# Mutating an antibody interface against a PqqD family protein

The target was a PqqD family protein from a Gammaproteobacteria bacterium: MADYDLAMTVTRHIALSPKAICQEVHGEMVILDMESEQYFSLNEVGSKLWRLLESDSNLSLAIIGLLDQYEVEGNQLRRDVELLVAELISAGLVSESHVAN

The starting antibody Fv, numbered sequentially along each chain, was: VH: EVQLVESGGGLVQPGGSLRLSCATSGFNFSTYFMSWVRQAPGKGLVWIGEVSVSGDDANYTPSLKDQFTISRDNAKNTLYLQMNSLRAEDTAVYYCTRPGARFLDNYNGNKDYWGQGTLVTVSS VL: DIQMTQSPSSLSASVGDRVTITCRASQDISKYLNWYQQKPGKAPKLLIYYADKLASGVPSRFSGSGSGTDFTFTISSLQPEDIATYYCQQDYDSVYTFGQGTKLEIK

All structures and outcomes here were computed predictions, not measurements.

## CDR-H3 and light-chain position 92

The first variant was heavy-chain Gly100Ser, at a glycine that only grazed target Leu83. The call was that predicted binding went down. Serine also grazed Leu83, while heavy-chain Ala101 gained contact with target Glu87. These contacts did not explain the loss; the loop may have needed glycine's flexibility.

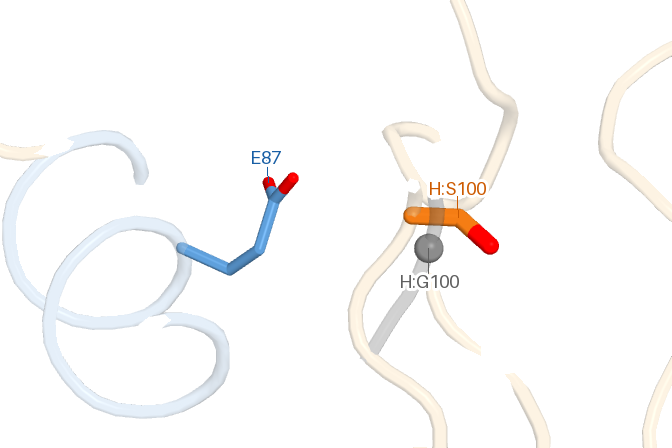
Heavy-chain Gly100Ser near target Glu87, with the old side chain gray, the new one orange and the target blue. Only one of the repeated predictions is pictured each time, with dashes for its possible hydrogen bonds; a bond that most other predictions lack is treated as absent in the text.

Light-chain Tyr92Asn replaced a tyrosine that brushed target Gln76. The prediction: a better binder, and the new running best. Asparagine stayed just as peripheral, and heavy-chain Pro99 lost its packing against target Arg79. No new contact accounted for the gain, though a smaller residue may have fitted this edge more easily.

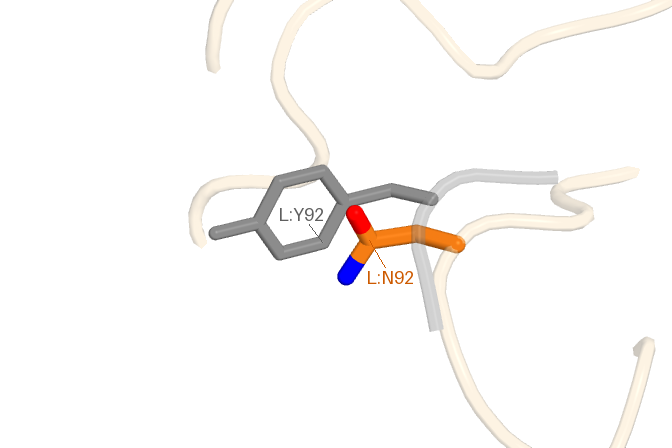
Light-chain Tyr92Asn, with no target residue close enough to draw.

Next came heavy-chain Arg102Glu + Phe103Leu + Lys111Arg. Arg102 had touched target Gln76 and formed a salt bridge with Asp80, while Lys111 skimmed target Glu87. Phe103 had nestled among target Asn43, Val45, Gly46, Leu77, Asp80 and Leu84, sharing a backbone hydrogen bond with Asn43. If these mutations went ahead, the running best was expected to remain by far the better binder. No reliable pose emerged. Glutamate probably repelled target Asp80, and leucine may have underfilled the ring's pocket.

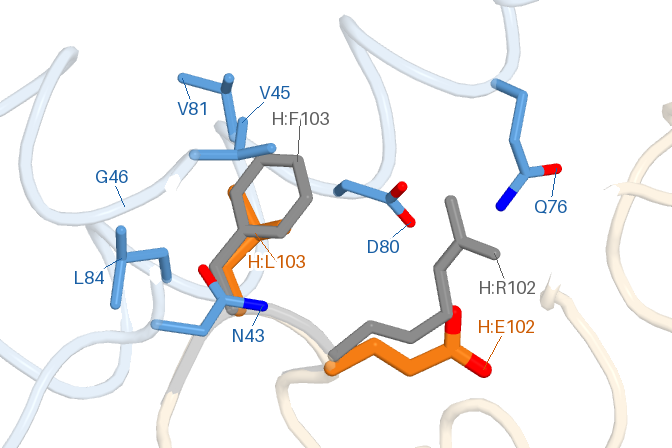
Heavy-chain Phe103Leu + Arg102Glu with target residues including Asn43, Val45, Asp80 and Leu84.

Heavy-chain Glu50Ile + Arg102Pro + Phe103Ile changed two of the same residues, along with a glutamate salt-bridged to target Arg79. The call was that modelled binding fell sharply. The antibody could not be placed with confidence. Removing the charges of two salt bridges, constraining the loop with proline and losing the ring were all plausible causes.

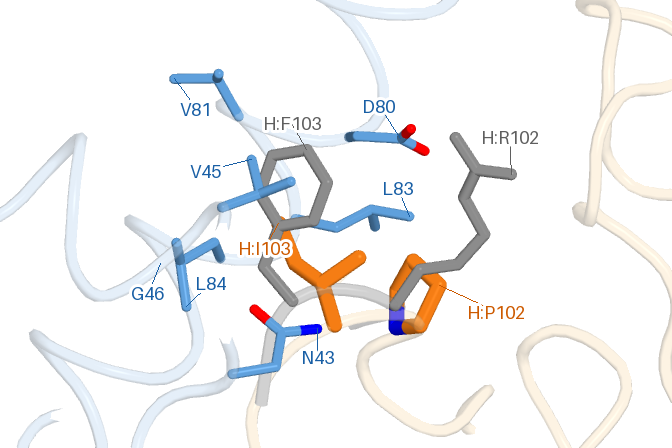
Heavy-chain Phe103Ile + Arg102Pro with target residues including Asn43, Asp80, Leu83 and Leu84.

Light-chain Asn92His revisited the asparagine at the fringe of target Gln76. The prediction: a worse binder, so asparagine stayed. Histidine made the same faint contact, leaving the cause unclear, but its result and tyrosine's together suggested that rings suited this position poorly.

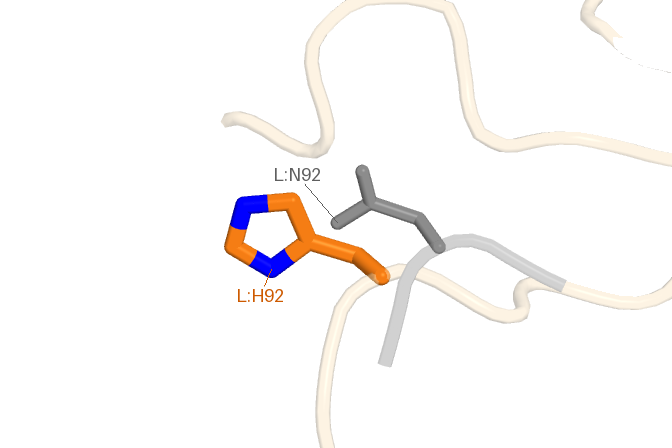
Light-chain Asn92His, with no target residue within drawing range.

## The loops facing the target helix from Gln76 to Ala91

Heavy-chain Thr31Ala + Asp57Asn came with light-chain Tyr96Ile. Thr31 had grazed target Glu82 and Ala86, Asp57 had no steady partner, and Tyr96 had hydrogen-bonded to target Gln76 and Arg79. With these mutations, the running best was predicted to be outperformed, and all three were carried forward.

The pose shifted. Ala31 rested against target Ser90, Asn57 remained free, and Ile96 hardly reached target Arg79. Heavy-chain Phe33 traded target Arg79 for Ala86, and heavy-chain Ala101 met target Glu87. Smaller side chains may have let the antibody settle better along the helix despite the lost hydrogen bonds, but no single mutation could be credited.

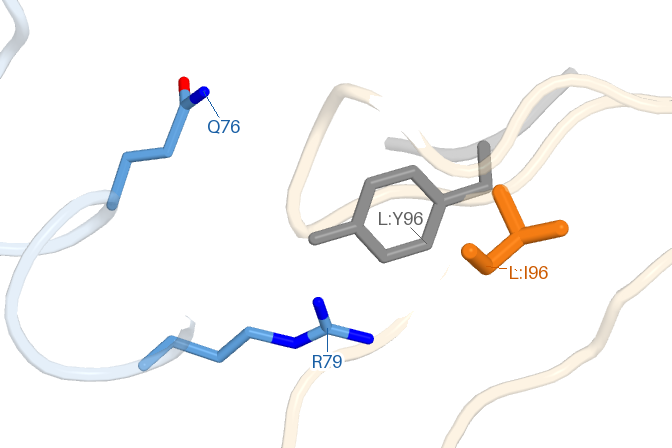
Light-chain Tyr96Ile beside target Gln76 and Arg79.

Heavy-chain Ala31Thr + Asn57Asp + Asp105Gln combined two reversions with a new mutation. Ala31 had touched target Ser90, Asn57 had no lasting contact, and Asp105 had paired backbone to backbone with target Ser41. The call was that computed binding dropped. Gln105 kept that pairing, hydrogen-bonded to target Glu28 and lay against Ser41, Leu42 and Asn43. However, the pose shifted, Thr31 left target Ser90, and heavy-chain Phe33 and Ala101 lost their recent gains. The seating along the helix perhaps mattered more than the added contacts.

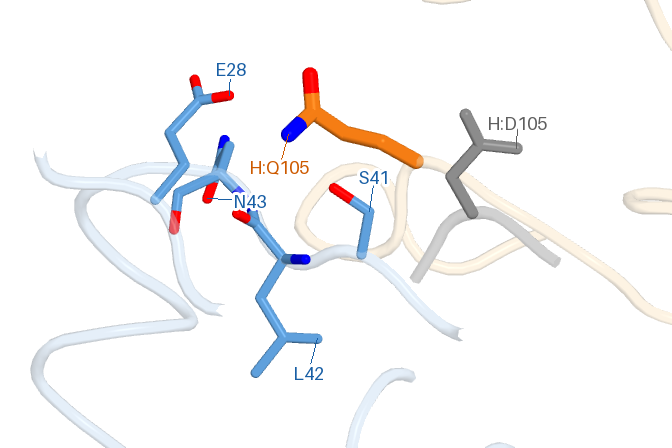
Heavy-chain Asp105Gln with target Glu28, Ser41, Leu42 and Asn43.

Heavy-chain Tyr32Asn + Ala101Thr was joined by light-chain Ile96Leu. The old residues had met target Ser90, Glu87 and, faintly, Arg79, respectively. The prediction: essentially no change in binding, so none was kept. Asn32 loosened its contact, while Thr101 and Leu96 behaved like their predecessors. These positions seemed tolerant, although opposing effects could have cancelled.

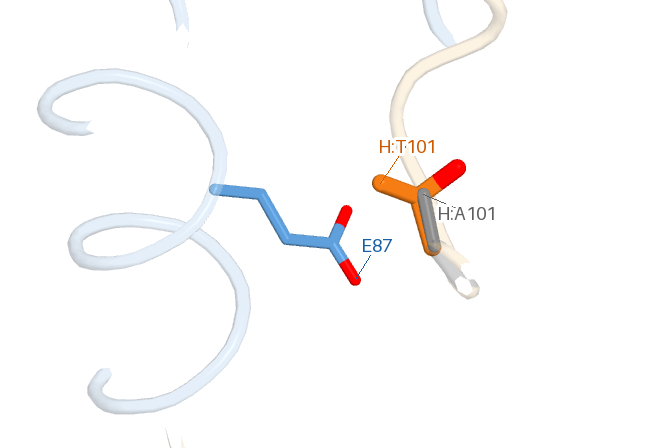
Heavy-chain Ala101Thr beside target Glu87.

## The CDR-H3 tip between target strand and helix

Heavy-chain Phe33Asn + Leu104Thr + Asp105Glu followed. Phe33 had covered target Glu82, Leu83 and Ala86, and Asp105 had bonded to the backbone of target Ser41. Leu104 had sat among target Phe40, Leu42, Glu87, Leu88 and Leu93. Against this variant, the running best was expected to bind far better. No dependable pose was found. Small polar residues were probably poor substitutes on these largely hydrophobic surfaces, though Glu105 could also have contributed.

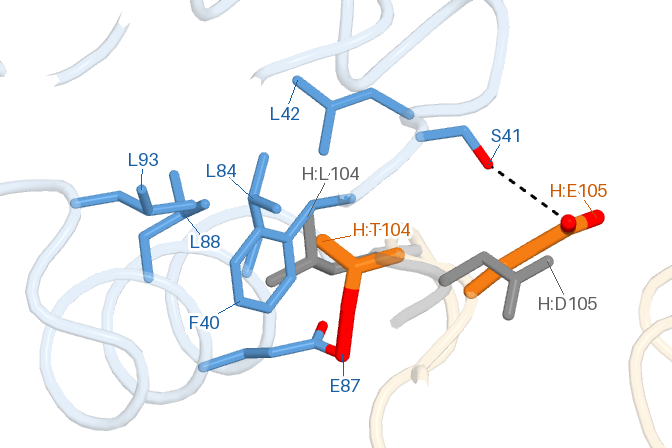
Heavy-chain Leu104Thr + Asp105Glu with target residues including Phe40, Ser41, Leu42 and Leu88.

In heavy-chain Tyr32Gln + Arg102Lys + Asn108Asp, the tyrosine had leaned on target Ser90 and the asparagine had brushed target Gln38. The arginine had bridged to target Asp80, touched Leu83 and made a backbone hydrogen bond with Glu87, close to the like charge of Arg79. The call was that predicted binding rose, making this the running best.

Gln32 now hydrogen-bonded to target Ser90, and Lys102 kept arginine's contacts while adding a backbone hydrogen bond with target Asn43. Asp108 had no steady partner, and heavy-chain Asn106 lost a hydrogen bond to target Gln38. The new bonds plausibly outweighed that loss, but the mutations were not tested separately.

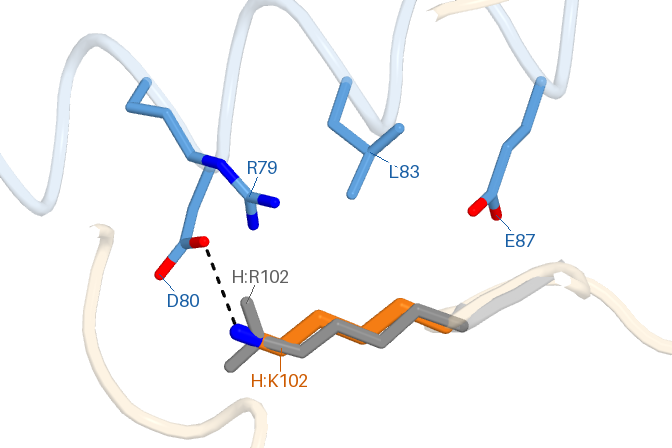
Heavy-chain Arg102Lys with target Arg79, Asp80, Leu83 and Glu87.

Heavy-chain Glu50Asp + Leu104Ser was paired with light-chain Tyr32Ala. Glu50 had formed the salt bridge to target Arg79, Leu104 had filled the hydrophobic patch, and Tyr32 had hydrogen-bonded to target Asn43. The prediction: a much worse binder, without a trustworthy pose. Every side chain became shorter, so each may have fallen short of its partners.

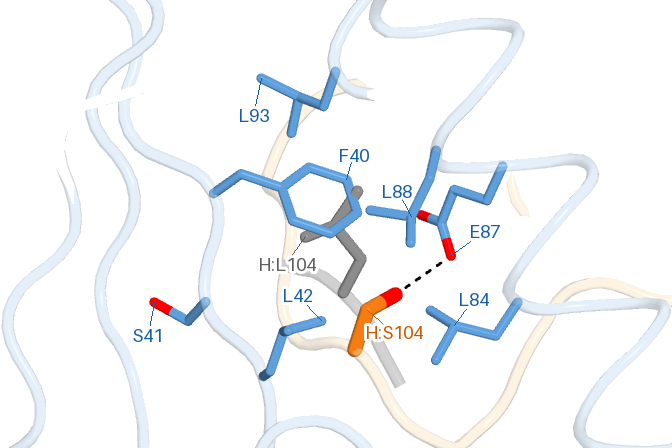
Heavy-chain Leu104Ser with target residues including Phe40, Leu42, Leu88 and Leu93.

Heavy-chain Lys102Arg + Phe103Asn came with light-chain Ser94Lys. Lys102 had paired with target Asp80, Phe103 had lodged among target residues including Val45, Leu83 and Leu84, and Ser94 had touched target Arg79. If these went ahead, the running best was predicted to stay far ahead. The variant had no convincing pose. Since arginine had served at 102 before, the likelier causes were the missing ring and a new positive charge near target Arg79.

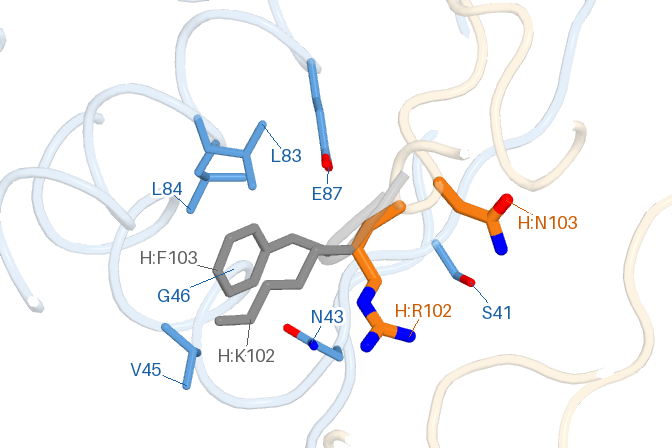
Heavy-chain Phe103Asn + Lys102Arg laid onto the earlier pose, with target residues including Asn43, Val45, Leu83 and Leu84.

## The light-chain rim and the heavy-chain hydrophobic contacts

Light-chain Asn92Ser altered a residue that by then made a backbone hydrogen bond with target Gln76. The call was that expected binding stayed about flat, and asparagine was retained. Serine preserved that bond, although heavy-chain Lys102 lost its bond to target Asn43. Either small polar residue appeared adequate here.

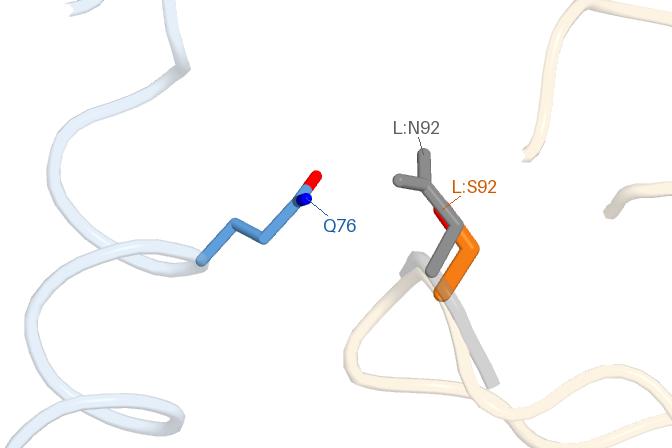
Light-chain Asn92Ser beside target Gln76.

Heavy-chain Val53Thr + Leu104Arg was combined with light-chain Ser94Glu. Val53 had skimmed target Ala86, Leu104 had occupied the patch around target Leu42 and Leu88, and Ser94 had rested against target Arg79. The prediction: a far worse binder. No pose could be assigned reliably. Burying arginine among hydrophobic residues was probably costly, and any attraction between Glu94 and target Arg79 did not compensate.

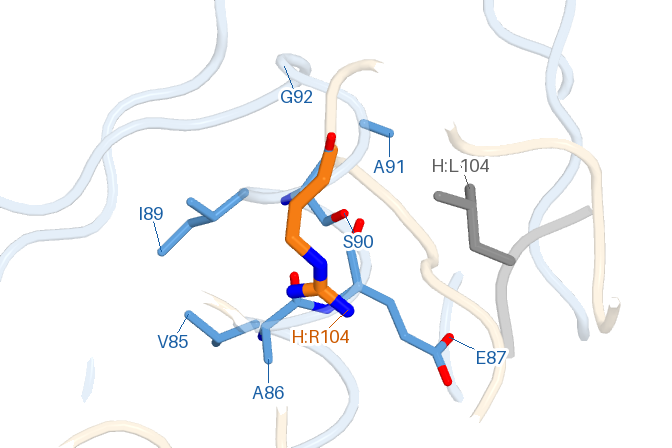
Heavy-chain Leu104Arg laid onto the earlier pose, with target residues including Ala86, Glu87, Ser90 and Ala91.

Heavy-chain Phe33Tyr + Tyr107Phe accompanied light-chain Tyr50Leu. Phe33 had lain across target Glu82, Leu83 and Ala86, Tyr107 had packed and paired backbones with target Tyr39, and Tyr50 had touched target Asn43. Compared with this variant, the running best was modelled as much the better binder.

The pose was different: Tyr33 met target Arg78, Arg79 and Glu82, Phe107 moved to target Phe40, Glu87 and Leu88, and Leu50 had no stable contact. Seemingly modest mutations may together have pulled the antibody out of register with the target strand.

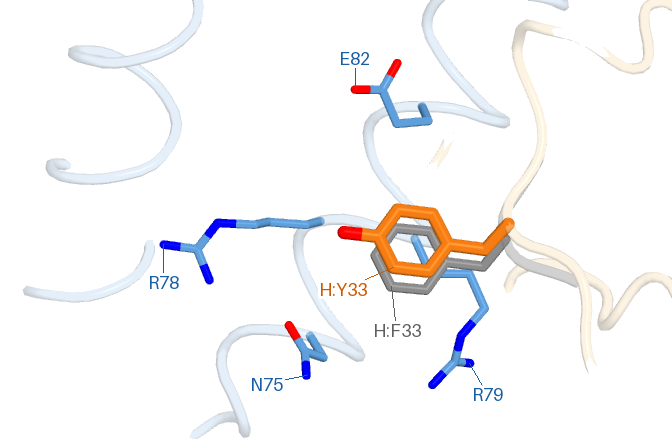
Heavy-chain Phe33Tyr, with the old binder laid onto the new pose, near target Asn75, Arg78, Arg79 and Glu82.

## The whole interface

The overall best carried heavy-chain Thr31Ala + Tyr32Gln + Asp57Asn + Arg102Lys + Asn108Asp and light-chain Tyr92Asn + Tyr96Ile. It was predicted to bind far better than the start, with a confidently modelled interface.

Its sequence was: VH: EVQLVESGGGLVQPGGSLRLSCATSGFNFSAQFMSWVRQAPGKGLVWIGEVSVSGDNANYTPSLKDQFTISRDNAKNTLYLQMNSLRAEDTAVYYCTRPGAKFLDNYDGNKDYWGQGTLVTVSS VL: DIQMTQSPSSLSASVGDRVTITCRASQDISKYLNWYQQKPGKAPKLLIYYADKLASGVPSRFSGSGSGTDFTFTISSLQPEDIATYYCQQDNDSVITFGQGTKLEIK

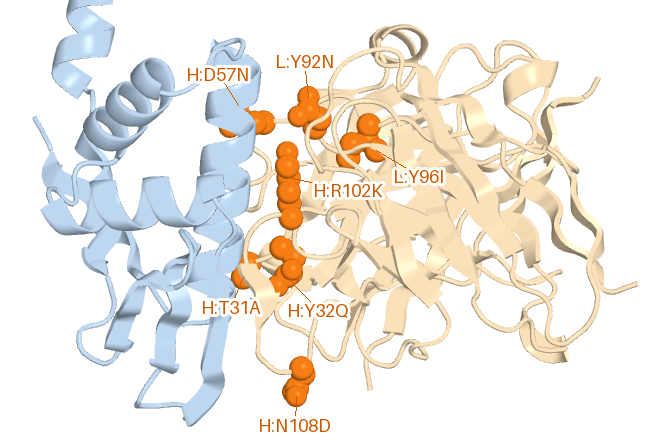
The final complex, with the target pale blue, the binder pale orange and side chains that differ from the start as orange spheres.

The predictions favored a hydrophobic core of heavy-chain Phe103 and Leu104 between the target's strand and helices, supported by heavy-chain Phe33. Around it, they favored complementary charges: heavy-chain Glu50 for target Arg79, and lysine or arginine at heavy-chain 102 for target Asp80. Heavy-chain 105 and 107 supplied backbone pairing with target Ser41 and Tyr39. At the edges, the preferred design placed heavy-chain Ala31 and Gln32 against target Ser90, light-chain Tyr32 and Tyr50 against target Asn43, and a small polar residue at light-chain 92.

The predictions argued against serine in place of heavy-chain Gly100 and against rings at light-chain 92. They also disfavored losing the ring at heavy-chain 103, putting polar or charged residues at 104, and removing the salt bridges, although those lessons rested on combined mutations.